# Tracing mutations in a minibinder against a Nocardia transcriptional regulator

The target is a helix-turn-helix transcriptional regulator from Nocardia abscessus.

Target sequence: MRLALTVLAELDPGGCASTAERVRLLLQRCLGTTPPEIAVISRLLTMHPRTLQRRLAAEGTSFATILDEVRRRQAHRYLTTTEMPMSQIAHLVGLADQSILTRYARRWWNATPREIRRGVPFA

Starting binder sequence: SKEELEELKGMKTGGTKPSAKLFNETIDKIENEPLSEEKRQRYINQAEIFAQRFLDSLQILLALIASE

The two are predicted to dock like this:
Amino acid sequence: MRLALTVLAELDPGGCASTAERVRLLLQRCLGTTPPEIAVISRLLTMHPRTLQRRLAAEGTSFATILDEVRRRQAHRYLTTTEMPMSQIAHLVGLADQSILTRYARRWWNATPREIRRGVPFA
Amino acid sequence: SKEELEELKGMKTGGTKPSAKLFNETIDKIENEPLSEEKRQRYINQAEIFAQRFLDSLQILLALIASE
């Protein structure tokens, strides 16, 4: 509990973050390390999963929506700023393999991971 | 306790375990290969990400253990 509060304090020093923002910040640190499950995040927040779901819904979002956004942003960062192999990127964003990463990339960007990395528009 | 942390790190972060090999390879490329400035920076970014992910995973796993 104390360590999770320390993480949040470092990432949200003003203490004004919404529940969705707190979930996003924790997912950014957990993705690829632990299963990206609401049970894990709610435990870190010292909050029952049902309460977490309700608060996220009240803010107009969901755990699944935030997770998808975190995956997308981290995958894009890794693709565009590093030489990481695709299988490693998939792993770090909590996807089983690079074929699944490719399916996510097509949904997110209408492009493959390789196309995103090279910066070449897909015709 | 240090040995337990290292074992826990390896086992609990099983999905990131291959990254130790990739981290060492990344450092080797930065130190030993002639790289363009752009490509060198991309490997530096990569090494920084691996290092930060390693530290983050330790903090998260310790937090989860402490919550027991």
């Amino acid at each position: 509990m104390r360590l999770a509060l320390t993480v949040l304090a470092e990432l949200d020093p003003g203490g004004c973050a919404s529940t969705a923002e707190r979930v996003r910040l924790l997912l950014q640190r957990c993705l690829g390390t632990t299963p990206p499950e609401i049970a894990v995040i709610s435990r870190l927040l010292t909050m029952h999963p049902r309460t977490l779901q309700r608060r996220l819904a009240a803010e107009g979002t969901s755990f699944a929506t935030i997770l998808d956004e975190v995956r997308r942003r981290q995958a894009h960062r890794y693709l565009t700023t590093t030489e990481m192999p695709m299988s490693q990127i998939a792993h770090l964003v909590g996807l089983a393999d690079q074929s699944i990463l490719t399916r996510y990339a097509r949904r997110w960007w209408n492009a493959t991971p390789r196309e995103i990395r090279r910066g070449v528009p897909f015709a | 306790s240090k040995e337990e942390l290292e074992e826990l790190k390896g086992m609990k972060t099983g999905g990131t375990k291959p990254s130790a090999k990739l981290f060492n390879e990344t450092i080797d490329k930065i130190e030993n290969e002639p790289l363009s400035e752009e490509k060198r920076q991309r490997y530096i970014n990569q090494a920084e990400i691996f290092a930060q992910r390693f530290l983050d995973s330790l903090q998260i796993l310790l937090a989860l253990i402490a919550s027991e």

Every structure here, and every verdict on whether binding rises, falls or holds, is computed rather than measured.

## 1. G15E

G15E scores about level with the starting design, which remains the template, the best design so far and the one each variant is built on. Binder Gly15, in helix 1, only grazes target Gly32 and His91. The glutamate finds no lasting partner for its charge.

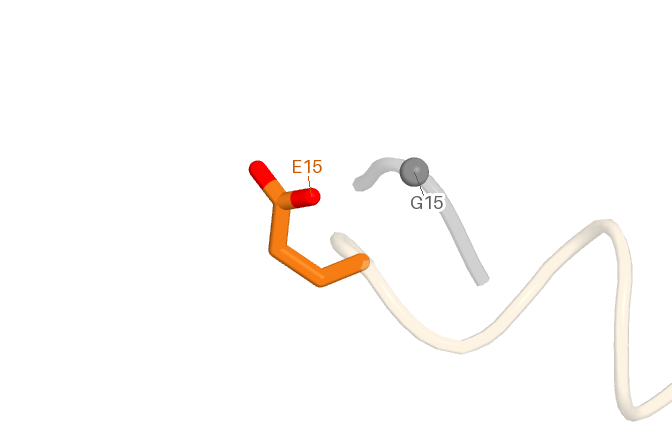
G15E, with the old binder laid onto the new pose, the old residue gray and the new orange; target residues, blue in close-ups, are too distant to appear. These views use one predicted model apiece and draw its polar contacts as dashes; the text follows the consensus of the predictions, so the two can differ.

## 2. K9I

K9I leaves computed binding essentially unchanged and is not kept. Neither lysine nor isoleucine at this helix 1 position stays in contact with the target, which probably explains why trading charge for hydrocarbon matters so little.

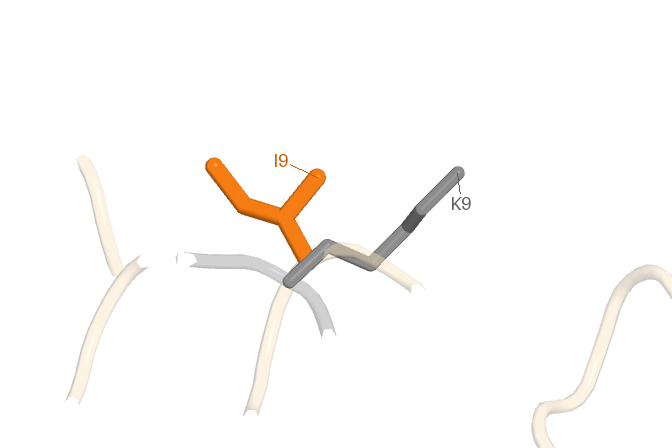
K9I, with no target residue near enough to draw.

## 3. T16D/R42H/N45L

With T16D/R42H/N45L, computed binding goes down, and the template stays. Binder Arg42, in helix 2, forms a salt bridge with target Glu83 and hydrogen bonds to the backbone of target Thr80 and Thr82. The shorter histidine still packs there and hydrogen bonds to Glu83, but loses the bridge and the backbone bonds.

Binder Leu45 rests against target Thr81 but cannot replace asparagine's hydrogen bond to its backbone, while binder Asp16 gives up threonine's faint contacts. The lost polar bonds are a likely cause, though no mutation is isolated.

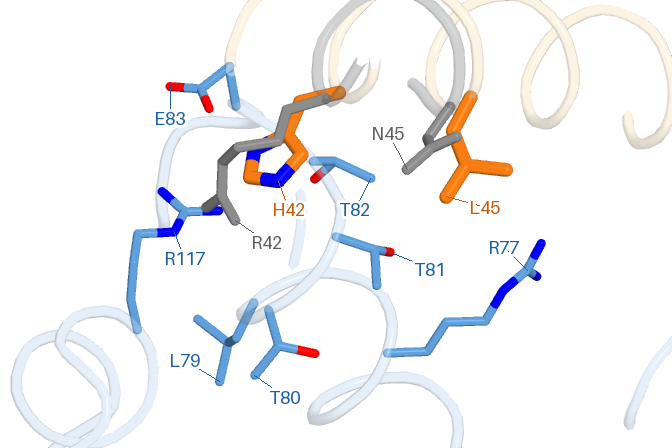
R42H and N45L beside target Arg77, Leu79 through Glu83, and Arg117.

## 4. P18R

P18R scores much like the template and is set aside. In helix 1, binder Pro18 brushes target Gln88, whereas the arginine has no settled contact. Elsewhere, binder Leu8 and Lys12 gain contacts as binder Arg53 and Leu64 lose some, changes that may offset each other.

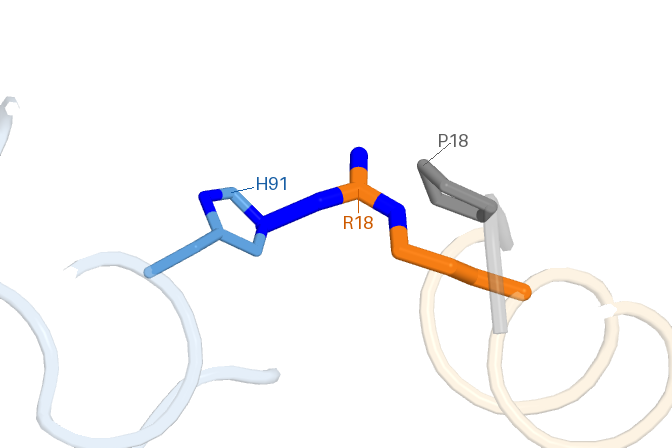
P18R near target His91, with the old binder superimposed on the new pose.

## 5. N45F/F50K/E68R

N45F/F50K/E68R scores far below the template and is dropped. In the template, binder Asn45 bonds to the backbone of target Thr81, binder Phe50 lies against target Met84 and Gln88, and the binder's terminal Glu68 pairs with target Arg43.

The variant cannot be placed reliably on the target, so its contacts are unknown. Removing a hydrogen bond, charging a hydrophobic contact and reversing a salt bridge partner could each contribute.

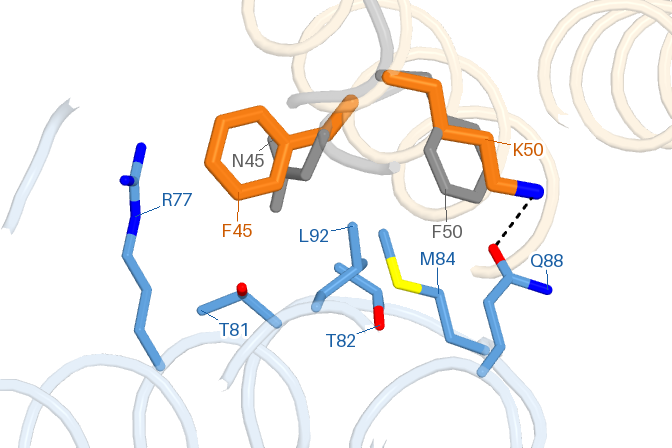
N45F and F50K with target Arg77, Thr81, Thr82, Met84, Gln88 and Leu92.

## 6. S57Q

Computed binding goes down with S57Q, so serine stays. Both side chains at this helix 2 position sit against target Thr33, and the contacts do not explain the loss. Glutamine may simply be too long for the space.

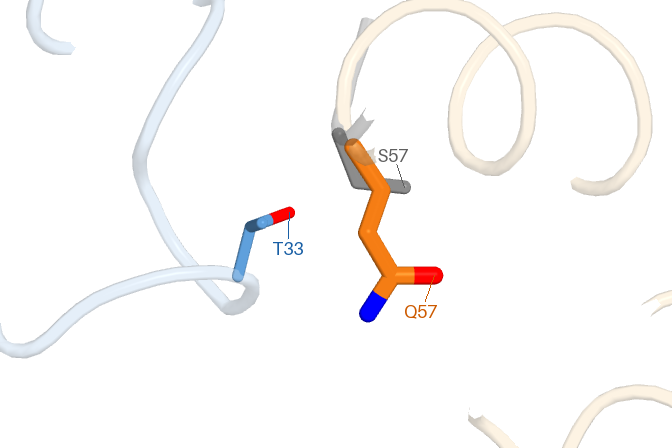
S57Q next to target Thr33.

## 7. K12F/T16V/Q59E

K12F/T16V/Q59E roughly ties with the template and is not adopted. In helix 1, binder Phe12 and Val16 lose the marginal contacts of their predecessors. In helix 2, binder Glu59 turns glutamine's hydrogen bond with target Arg29 into a salt bridge, but also brings negative charge close to target Glu10. Attraction and repulsion may cancel.

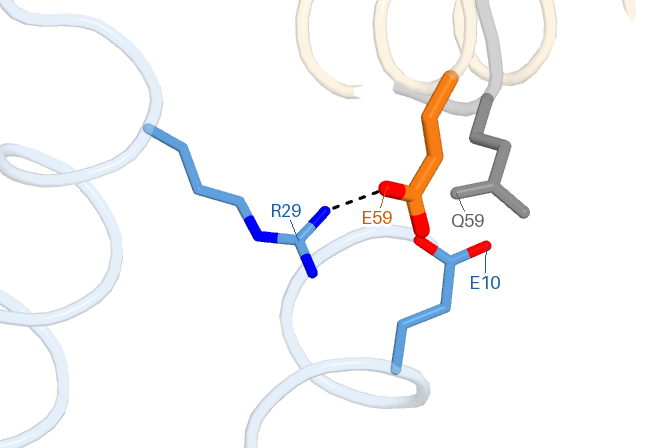
Q59E with target Glu10 and Arg29, the old binder overlaid on the new pose.

## 8. R42E/Y43K

R42E/Y43K sends computed binding far down and is discarded. Binder Arg42 and Tyr43 both lie against target Glu83 in the template, but the variant yields no trustworthy arrangement to compare. Glutamate at position 42 would be expected to repel Glu83, and it cannot donate arginine's hydrogen bonds to the target backbone. The lysine's share of the loss is unknown.

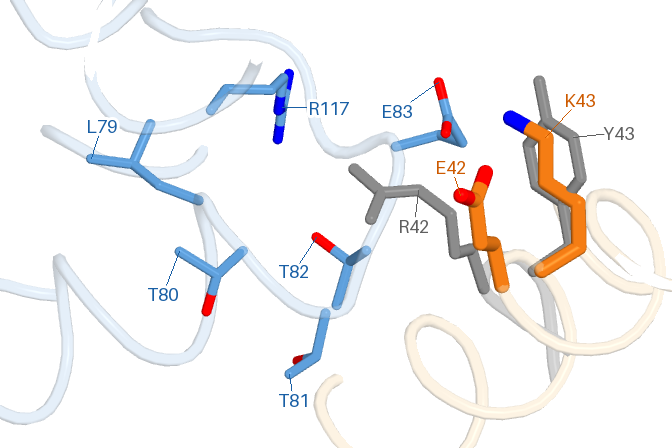
R42E and Y43K laid onto the earlier design's pose, with target Leu79 through Glu83 and Arg117.

## 9. T16I/S57N

T16I/S57N makes no appreciable difference to computed binding, and the template stands. Binder Asn57 hydrogen bonds to target Thr33, where serine only packed, while binder Ile16 has no persistent contact. The binder also shifts, separating its Ile60 from target Cys30 and its Leu64 from target Val40 while forming other contacts. A new hydrogen bond need not bring a net gain.

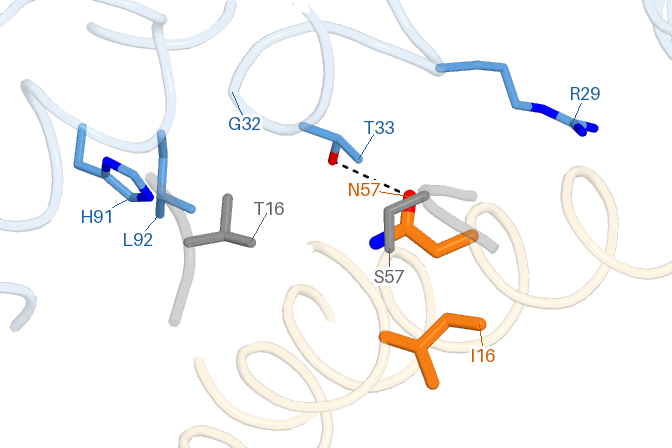
S57N and T16I among target Arg29, Gly32, Thr33, His91 and Leu92.

## 10. Y43F/L62I

Y43F/L62I scores on a par with the template and is not retained. Binder Phe43 meets target Glu83 just as tyrosine does, suggesting that the hydroxyl adds little. Further along helix 2, binder Leu62 hardly reaches target Leu3, so isoleucine's lack of contact probably costs little.

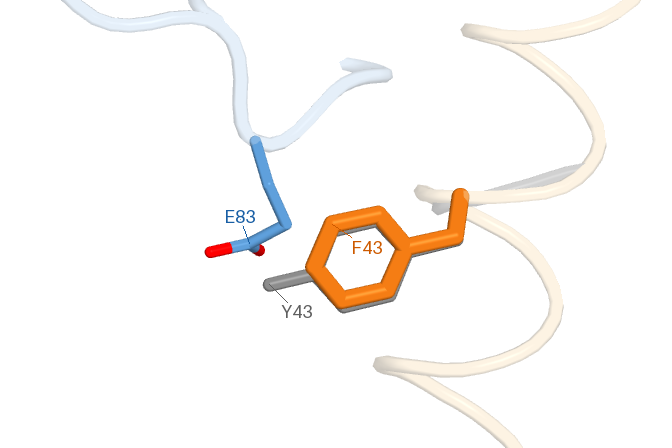
Y43F beside target Glu83.

## 11. S19H/D56R

S19H/D56R scores below the template and is rejected. Binder Asp56, in helix 2, forms a salt bridge with target Arg29. Arginine there reaches the backbone of target Gln28 but sets positive charge beside Arg29. Binder position 19 touches the target only lightly before and after, making the charge reversal the likelier cause.

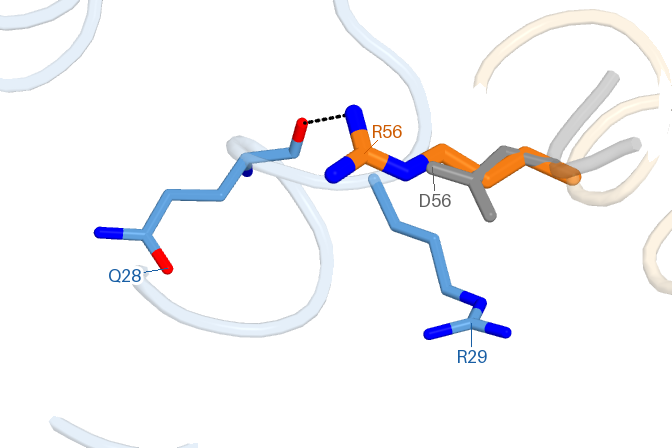
D56R with target Gln28 and Arg29.

## 12. P18R/S57N

Computed binding goes up with P18R/S57N, which becomes the template. Binder Asn57 both packs against and hydrogen bonds to target Thr33, while binder Arg18 only skims target Gly32 and Thr33. The binder shifts and helix 1 engages: its Glu4 pairs with target Arg43, and its Lys12 bonds to target Thr33 and the Arg29 backbone. Packing against target Gln88 is lost.

Neither P18R alone nor S57N alongside T16I gives a gain, so the benefit appears to depend on the combination, perhaps through the altered pose.

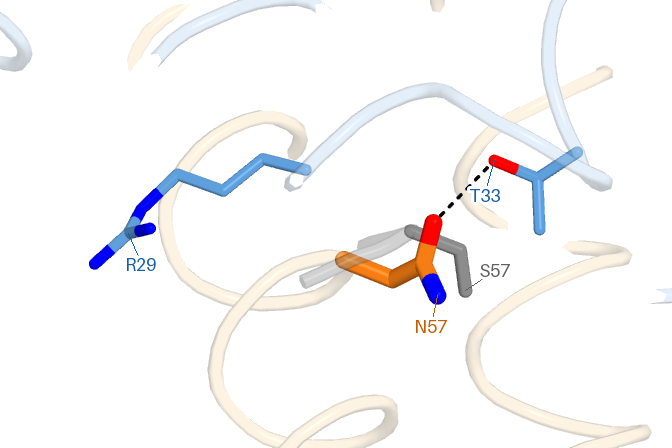
S57N with target Arg29 and Thr33.

## 13. L22V/A63L

L22V/A63L scores below the new template and is not kept. Binder position 22, in helix 1, stays at the fringe of target Gln88. Binder Leu63, late in helix 2, keeps alanine's contact with target Leu3 and adds target Thr6. Packing increases, so the contacts leave the decline unexplained.

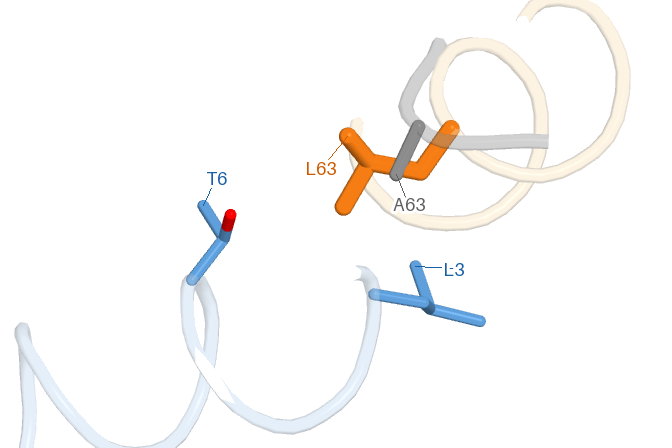
A63L beside target Leu3 and Thr6.

## 14. R42T/A66W

Computed binding goes down sharply with R42T/A66W, leaving the template in place. Binder Thr42 still touches target Thr82 and Glu83 but has neither arginine's salt bridge nor its backbone bonds. Near the end of helix 2, binder Ala66's backbone hydrogen bond to target Arg2 gives way to a glancing tryptophan contact with target Met1. Either loss could matter.

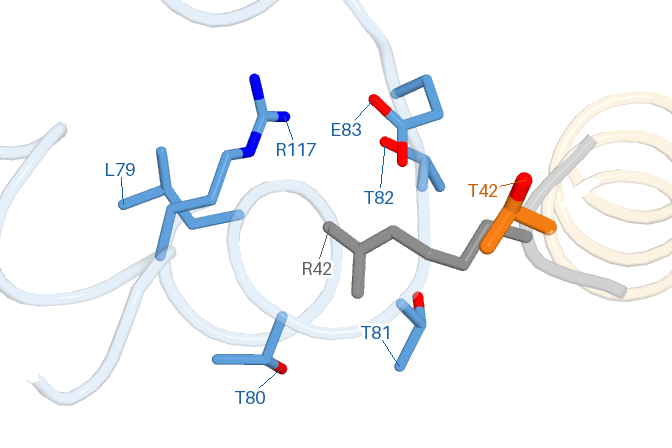
R42T with target Leu79 through Glu83 and Arg117.

## 15. L22Q/R42Q

L22Q/R42Q scores far below the template and is abandoned. Binder Gln22, like leucine, scarcely meets target Gln88, while binder Gln42 retains only packing against target Glu83.

Histidine, glutamate, threonine and glutamine at binder position 42 all accompany losses. None is tested alone, but the pattern suggests that this site needs arginine's reach, positive charge and hydrogen bond donors together.

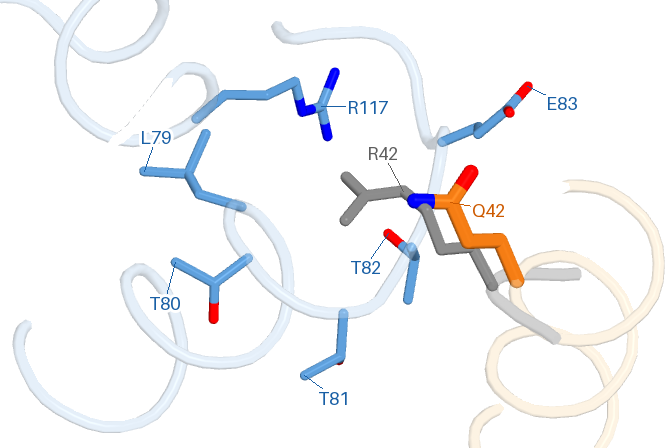
R42Q alongside target Leu79 through Glu83 and Arg117.

## 16. L8Y/I49W

With L8Y/I49W, computed binding goes down steeply, and neither mutation is kept. Binder Ile49, midway along helix 2, nestles against target Arg77, Tyr78 and Met84. Tryptophan loses the Met84 contact. In helix 1, binder Tyr8 presses against target Leu3 and Thr34, replacing leucine's light contacts. Either bulky ring may fit poorly, and their effects cannot be separated.

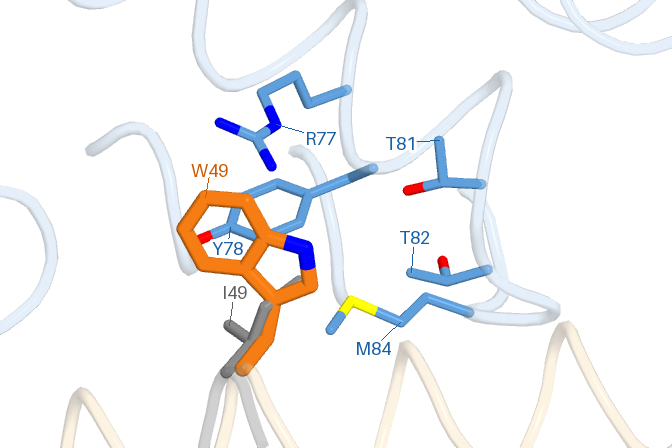
I49W among target Arg77, Tyr78, Thr81, Thr82 and Met84.

## 17. K12S/A63L/L64I

K12S/A63L/L64I holds computed binding about steady and is not carried forward. Binder Ser12 loses lysine's hydrogen bonds to target Thr33, Thr34 and the Arg29 backbone. Binder Leu63 covers target Leu3 and Ala4, while binder Ile64 loses leucine's contact with Leu3. Either the lysine's bonds are worth little, or gains such as binder Leu8 settling on target Thr34 and Val40 compensate.

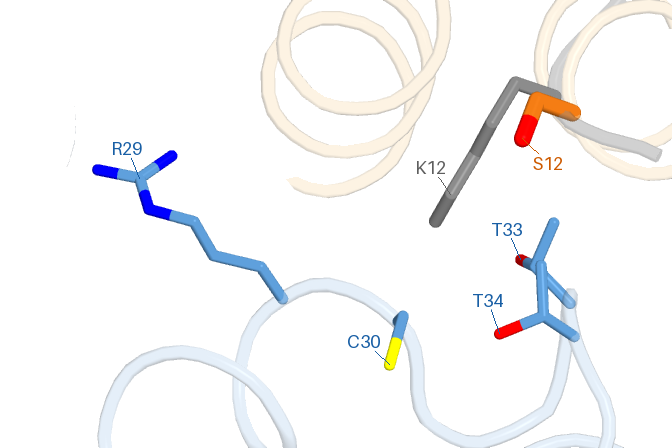
K12S with target Arg29, Cys30, Thr33 and Thr34.

## 18. M11F/T16I/E48K

M11F/T16I/E48K scores above the template and replaces it. In helix 1, binder Phe11 lies against target Thr34 and Pro35, as methionine does, and a flat aromatic ring often suits a proline surface. Binder positions 16 and 48 have no stable target contact before or after, though they could influence the binder's shape or overall charge. The contacts do not reveal which mutation is responsible.

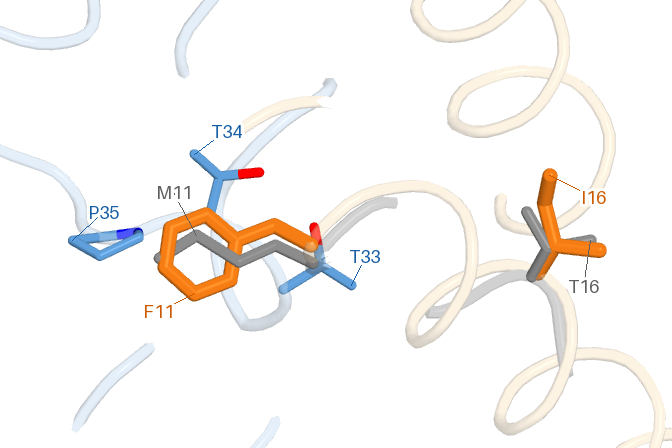
M11F and T16I with target Thr33, Thr34 and Pro35.

## 19. K12F

Computed binding goes up with K12F, and the variant becomes the template. Binder Lys12's hydrogen bonds are exchanged for phenylalanine packing against target Cys30, Thr33 and Thr34. Binder Asn57 also gains a bond to the target Arg29 backbone, and binder Leu8 now rests on target Arg43.

This mutation comes alone, so it earns the credit, plausibly by covering the cysteine and the nonpolar parts of the threonines. In variant 7, the same phenylalanine has no steady contact, which suggests that its value depends on the surrounding residues and pose.

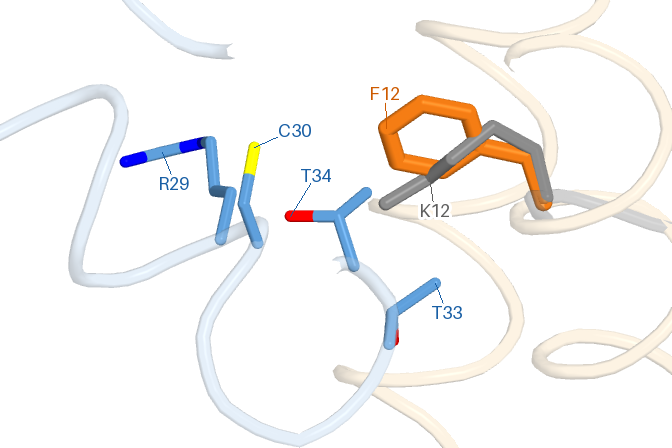
K12F with target Arg29, Cys30, Thr33 and Thr34.

## The final design and what the target asks of it

The best design carries M11F/K12F/T16I/P18R/E48K/S57N. It scores far above the start, and its interface is predicted with confidence.

Final binder sequence: SKEELEELKGFFTGGIKRSAKLFNETIDKIENEPLSEEKRQRYINQAKIFAQRFLDNLQILLALIASE

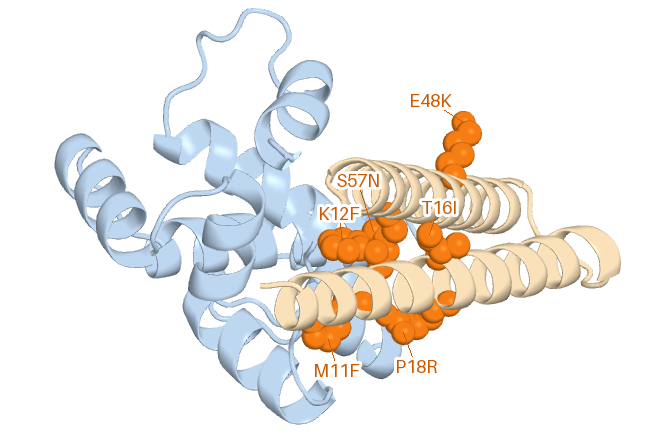
The whole final complex, with the target pale blue, the binder pale orange and side chains that differ from the start as orange spheres.

The predictions favor a binder anchored by helix 2. The strongest case is for arginine at binder position 42, pairing with target Glu83 and bonding to the backbone of target Leu79, Thr80 and Thr82. The amides of binder Asn45 and Gln46 extend this backbone recognition, while hydrophobic binder Ile49 and Phe50 cover target Met84. Further along, binder Arg53 bonds to the target Leu31 backbone, an acidic residue at binder position 56 complements target Arg29, and asparagine at binder position 57, introduced together with Arg18, suits target Thr33.

On helix 1, the predictions favor aromatic packing against target Cys30 and Thr33 through Pro35. Binder Phe12 has direct support in this final setting, whereas binder Phe11 is supported only as part of a group.

They argue against glutamine at binder position 57 and, on the evidence of combined mutations, against replacing binder Arg42, placing positive charge at binder positions 50 or 56, putting hydrophobic residues at 45, or enlarging 8 and 49 together. Extra contacts alone do not reliably raise computed binding, so each side chain is best judged in the pose its neighbors create.